# Mutating a minibinder against a 3-hydroxyacyl-CoA dehydrogenase domain

The target is a bacterial 3-hydroxyacyl-CoA dehydrogenase C-terminal domain protein.

Target sequence: MATPEDVDRIFQDVFRSPAGPFRMMDQVGLDVVLDVEEHYAQVRDGIPEGPRMLLREYLARGDFGVKSGRGFYADYDGVP

Starting binder: MSPKEILKRLKEILKKGKVKSKKEAIKIVEDGEEAVEEMEKKGESEQKKIAIVLLVFLHLYALLA

A model of the two together, with the target as the first chain:
Amino acid sequence: MATPEDVDRIFQDVFRSPAGPFRMMDQVGLDVVLDVEEHYAQVRDGIPEGPRMLLREYLARGDFGVKSGRGFYADYDGVP
Amino acid sequence: MSPKEILKRLKEILKKGKVKSKKEAIKIVEDGEEAVEEMEKKGESEQKKIAIVLLVFLHLYALLA
């Protein structure tokens, strides 16, 4: 089963990027991503609810990304 | 790479690959391209355009996983 880590690794390899999309979402903040997603889904037709539901689950747990120390990844707690 | 370049290359990859739900996956990317283009016309921040790219990957993940 593919994980956020697997997707990020493939993205970095394909696009020669220093970070993948899930790391970047954690950097931006999952609350910010959700705000953009809600507007995106509001102004466009046929946008699946899965992504919004996933983001809301993370936010309900307090997993906001880097700023909260936990998002799709949990390694931001200041551990060297 | 710019948000538009990333989405364009992603669409090319999906078109060439053997992807389940290929038509739906390509539509996800095309909707993202349209959204980024609209944001550029409105002078939206680079951060917001990057966010659209991230949403495209999230939507593809949900579709294809």

Every structure and outcome here comes from prediction, not from measurement.

## Y61F

The binder bearing Y61F is predicted to engage the target more tightly than the starting design. On helix 3, the ring keeps its contacts with target T3, P4 and F22 and adds target L54. Losing the hydroxyl probably suits this largely nonpolar pocket. The mutant becomes the parent, the best design so far.

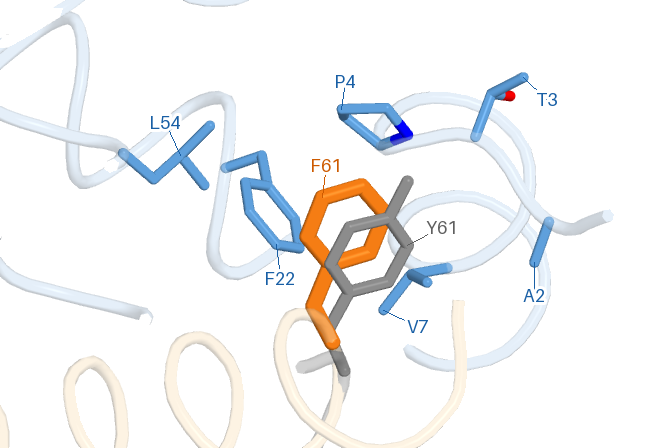
Y61F, with the old side chain gray, the new one orange, and target residues including T3, P4, F22 and L54 blue. Here and below, any dashes link polar atoms that lie close in one sampled model; the text counts only contacts that most of the models share.

## I52S

With I52S, the binder is expected to bind less strongly than the parent. Isoleucine on helix 3 rests against target Y40, while serine finds no lasting partner. Binder L55 also leaves Y40, and new contacts elsewhere apparently fail to compensate. I52 stays.

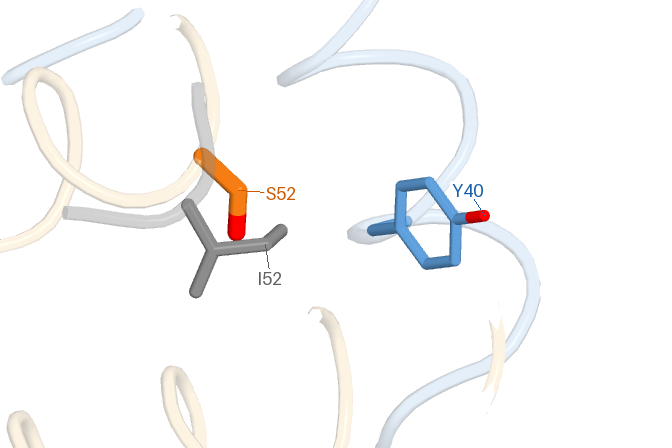
I52S beside target Y40.

## F61I

F61I would probably compromise binding. Isoleucine keeps target F22 and gains V7 but gives up target T3, P4 and L54, and the salt bridges to target R44 disappear too. A branched chain seems a poor substitute for the flat ring, so F61 stays.

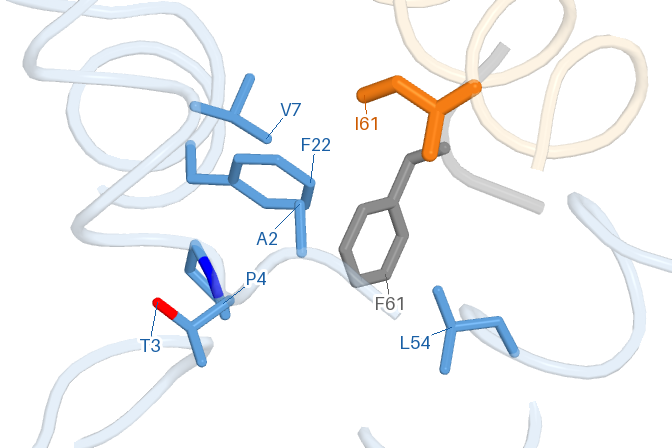
F61I among target T3, P4, V7, F22 and L54.

## I6W

The I6W mutant is modelled as engaging the target far less tightly than the parent. Both side chains reach target F11 and F15 from helix 1, but in the mutant, binder I52 and L55 lose target Y40. The bulky indole may shift how the whole binder sits. I6 stays.

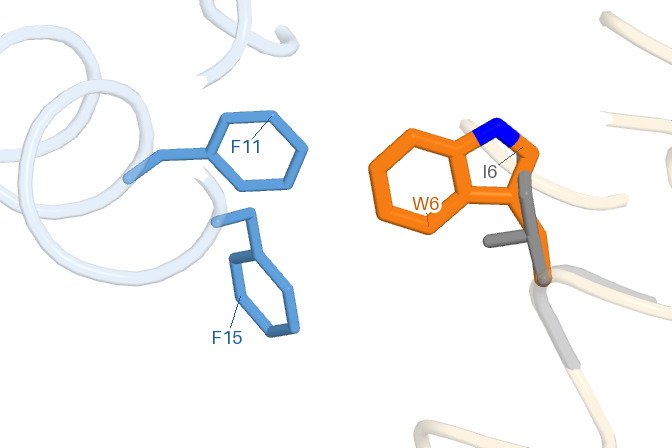
I6W near target F11 and F15, with the old binder laid onto the new pose.

## E38I

Given E38I, the binder is predicted to bind much less strongly. Glutamate on helix 2 forms a salt bridge with target R44, whereas isoleucine has no persistent contact. Removing the charge pair is the likely cost, and the parent stands.

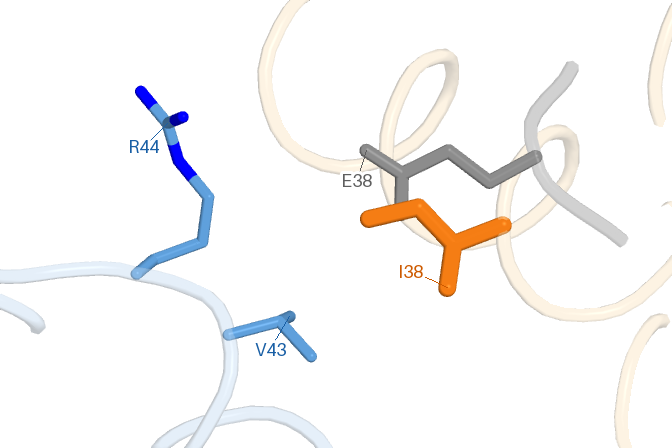
E38I beside target V43 and R44.

## F61W

Making F61W would probably weaken binding. Tryptophan retains target P4, F22 and L54 and hydrogen-bonds to the backbone of target A2, but loses T3. The new bond evidently does not pay for the change, perhaps because the pocket fits a smaller, plain ring. The mutation is dropped.

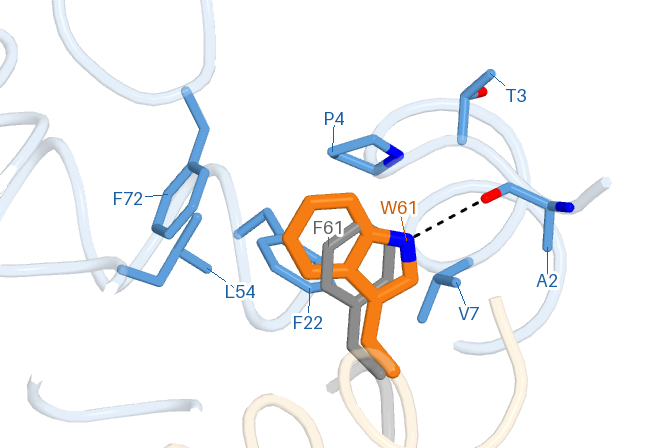
F61W among target A2, T3, P4, F22 and L54.

## L58D

The binder carrying L58D is computed to hold the target far less tightly than the parent. Leucine in helix 3 nestles against target M25, P51 and L55. The mutant cannot be placed reliably, so its contacts are unknown, but burying a carboxylate in this greasy patch should be costly. L58 stays.

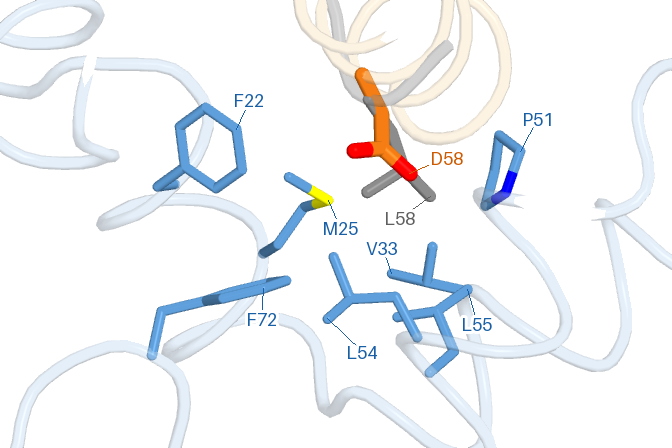
L58D with target M25, P51 and L55.

## I13Y

With I13Y, the binder is expected to bind less strongly. Isoleucine on helix 1 only grazes target V14, and tyrosine settles against no target residue. So small a contact change does not explain the result. The parent is unchanged.

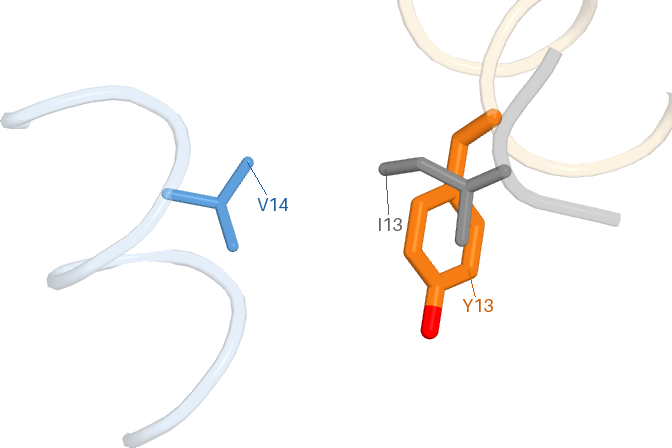
I13Y near target V14.

## L55H

L55H would probably compromise binding severely. The helix 3 leucine lies across target V36, E37 and Y40. Histidine hydrogen-bonds to E37 but leaves V36, while binder H59 loses its packing against E37 and binder E34 its salt bridge. Nonpolar coverage seems worth more here than an added polar bond, so leucine stays.

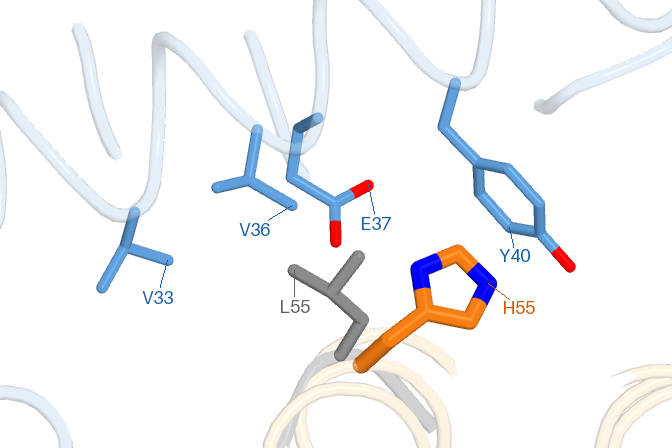
L55H among target V33, V36, E37 and Y40.

## A65N

The A65N mutant is predicted to engage the target more tightly than the parent. Alanine at the binder's C-terminus merely brushes target M1. Asparagine rests against it and hydrogen-bonds to the backbone of target A2, plausibly fastening the two chain ends together. This mutant, which also carries Y61F, becomes the parent.

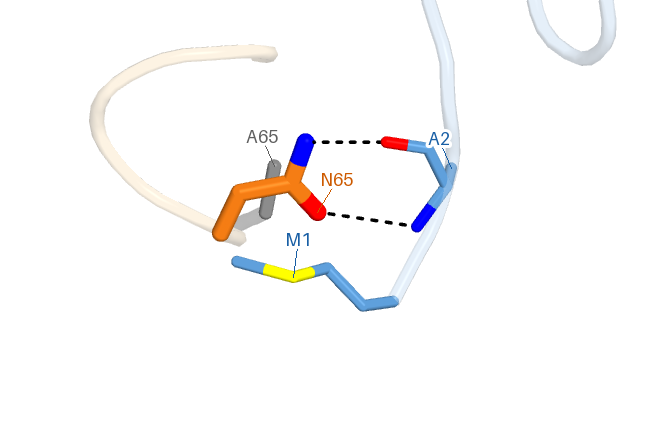
A65N beside target M1 and A2.

## R9W

Given R9W, the binder is modelled as binding less strongly. Arginine on helix 1 contacts target V14 and F15 and hydrogen-bonds to the V14 backbone. Tryptophan adds target I10 but lacks that bond, and the backbone bond from binder G32 to target Y40 also goes. Either loss, or the ring's bulk, could be responsible. The mutation is dropped.

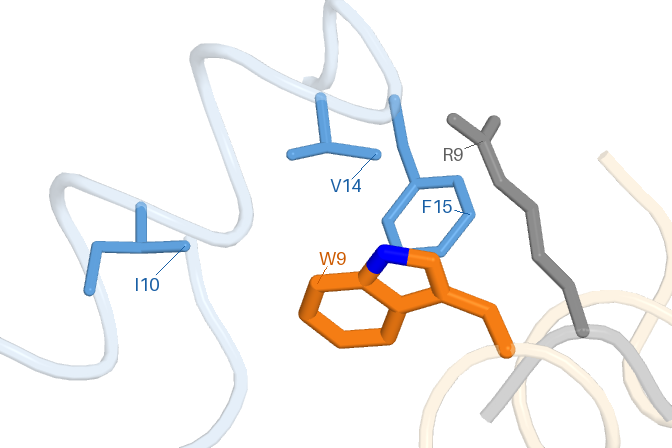
R9W near target I10, V14 and F15.

## I52Y

Introducing I52Y would probably impair binding. Tyrosine keeps target Y40 and adds V36, yet binder G32 loses its hydrogen bond to Y40. Taken with I52S, this suggests that the position needs enough bulk to meet Y40 without disturbing it. I52 stays.

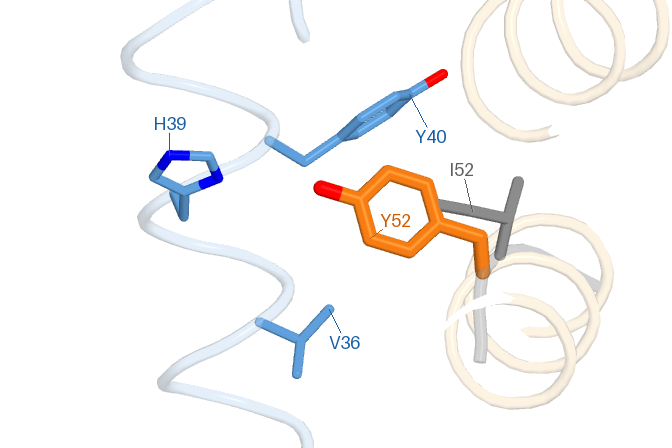
I52Y beside target V36, H39 and Y40.

## A62M

The binder bearing A62M is predicted to engage the target about as tightly as the parent. Alanine on helix 3 meets target P51, and methionine extends to target G50 and L54. Binder F61 meanwhile loses that same L54, so contacts may simply be traded. The parent keeps alanine.

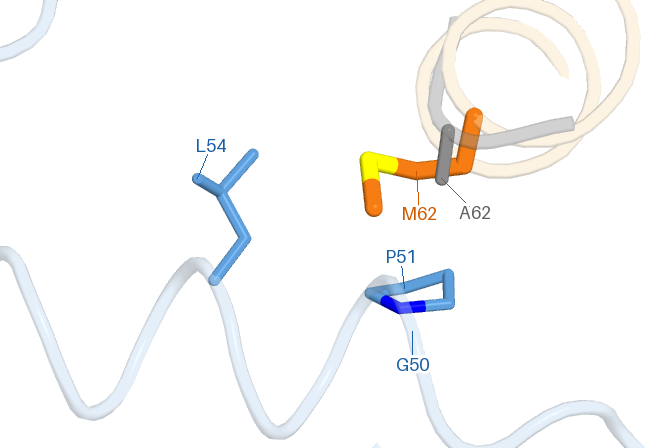
A62M with target G50, P51 and L54.

## I6V, E34M, L55G and F57M

With I6V, E34M, L55G and F57M together, the binder is expected to bind less strongly. Binder V6 keeps target F11 and F15, and M57 on helix 3 keeps target F11 and P21. Glycine, however, gives up target V36 and Y40 and scarcely reaches E37. On helix 2, uncharged M34 cannot form a salt bridge with target R44, and binder E38 loses its bridge too. These losses are plausible causes, but no mutation is isolated. None is kept.

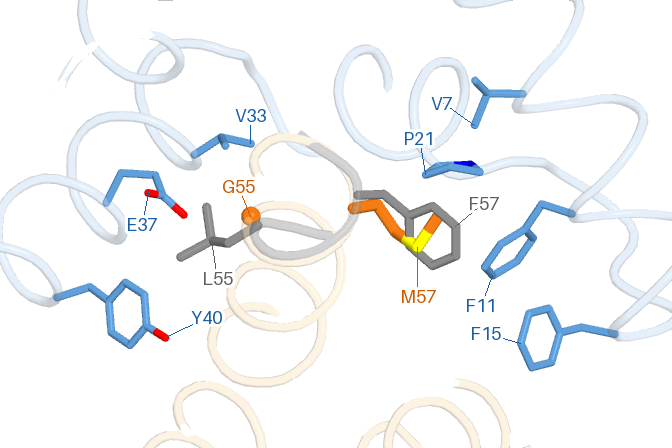
F57M and L55G with target F11, P21, E37 and Y40.

## I6M

I6M would probably weaken binding. Methionine meets target F11 and F15 just as isoleucine does, so the contacts offer no explanation, though the stiffer isoleucine may fit more snugly. The parent stands.

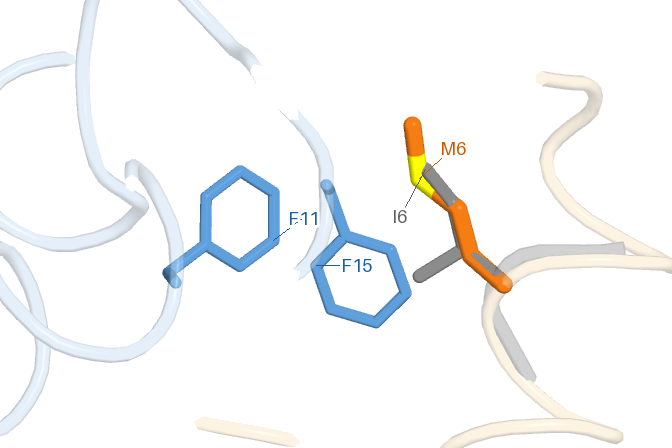
I6M beside target F11 and F15.

## M1Q, R9M, F61L and N65K

The mutant combining M1Q, R9M, F61L and N65K is computed to engage the target far less tightly than the parent. At the binder's N-terminus, glutamine nearly lets go of target F15. Binder M9 and K65 lose the hydrogen bonds to the backbones of target V14 and A2, respectively. Binder L61 trades target T3, P4 and L54 for V7, as isoleucine does. The binder's G32 hydrogen bond and E38 salt bridge also vanish. The cost cannot be assigned to one mutation, and all are dropped.

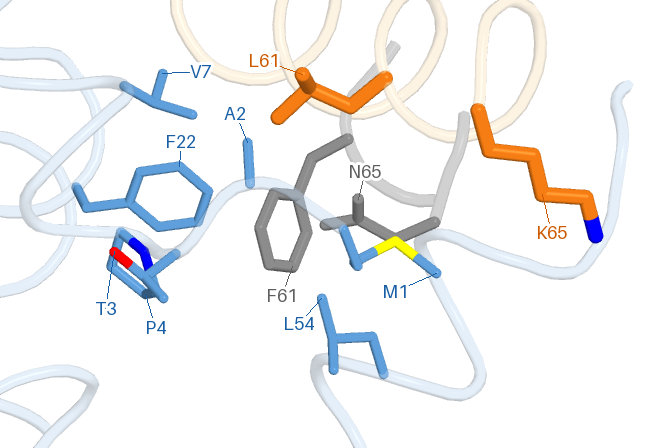
F61L and N65K with target M1, A2, V7 and F22.

## R9Q, V29A, D31N and I50M

Given R9Q, V29A, D31N and I50M, the binder is predicted to bind more strongly. Glutamine keeps target F15 but loses V14, so arginine's backbone hydrogen bond appears dispensable in this combination. On helix 2, position 29 stays out of contact and position 31 still only skims target Y40, R44 and I47. Position 50 on helix 3 remains at the fringe of target M24. The contacts do not explain the gain, and no single mutation can claim it. All four are carried forward.

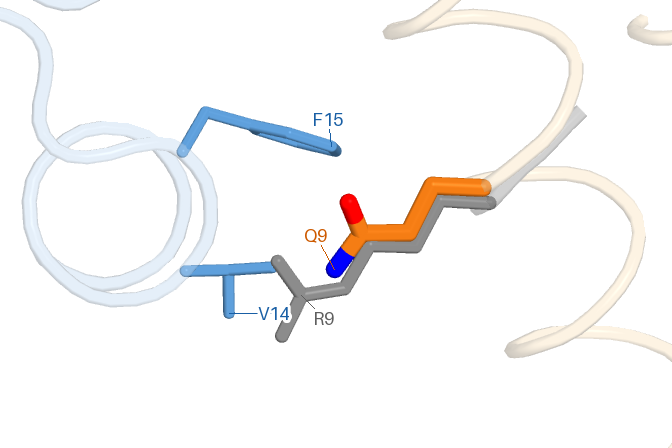
R9Q near target V14 and F15.

## The final design

The best design carries R9Q, V29A, D31N, I50M, Y61F and A65N. Its interface is modelled with confidence, and its predicted binding is far better than that of the starting binder.

Final sequence: MSPKEILKQLKEILKKGKVKSKKEAIKIAENGEEAVEEMEKKGESEQKKMAIVLLVFLHLFALLN

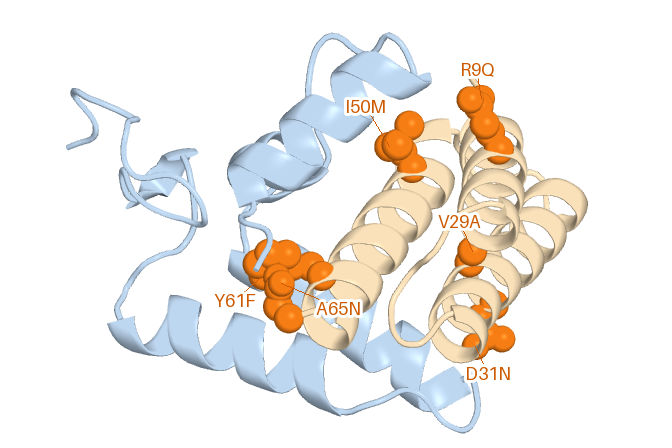
The final complex, with the target pale blue, the binder pale orange and side chains that differ from the start as orange spheres.

## What this target wants from a binder

The predictions favor a largely hydrophobic helix 3 at the center of the interface. Binder L58 covers target M25, P51 and L55, while binder I52 and L55 supply medium-sized aliphatic chains around target Y40. At position 61, phenylalanine outperforms tyrosine, tryptophan and isoleucine. Binder L54, F57 and H59 also contact the target, the last hydrogen-bonding to E37, although none is tested alone. Position 62 accepts alanine or methionine.

Around this core, the models favor binder I6 against target F11 and F15, acidic side chains facing target R44 (most clearly binder E38), and a terminal asparagine that reaches the backbone of target A2.

They disfavor a negative charge at binder position 58, histidine at 55, serine or tyrosine at 52, and large aromatics at 6, 9 and 13. An added contact or hydrogen bond is not enough in these predictions, so avoid side chains that gain one by disturbing the existing fit.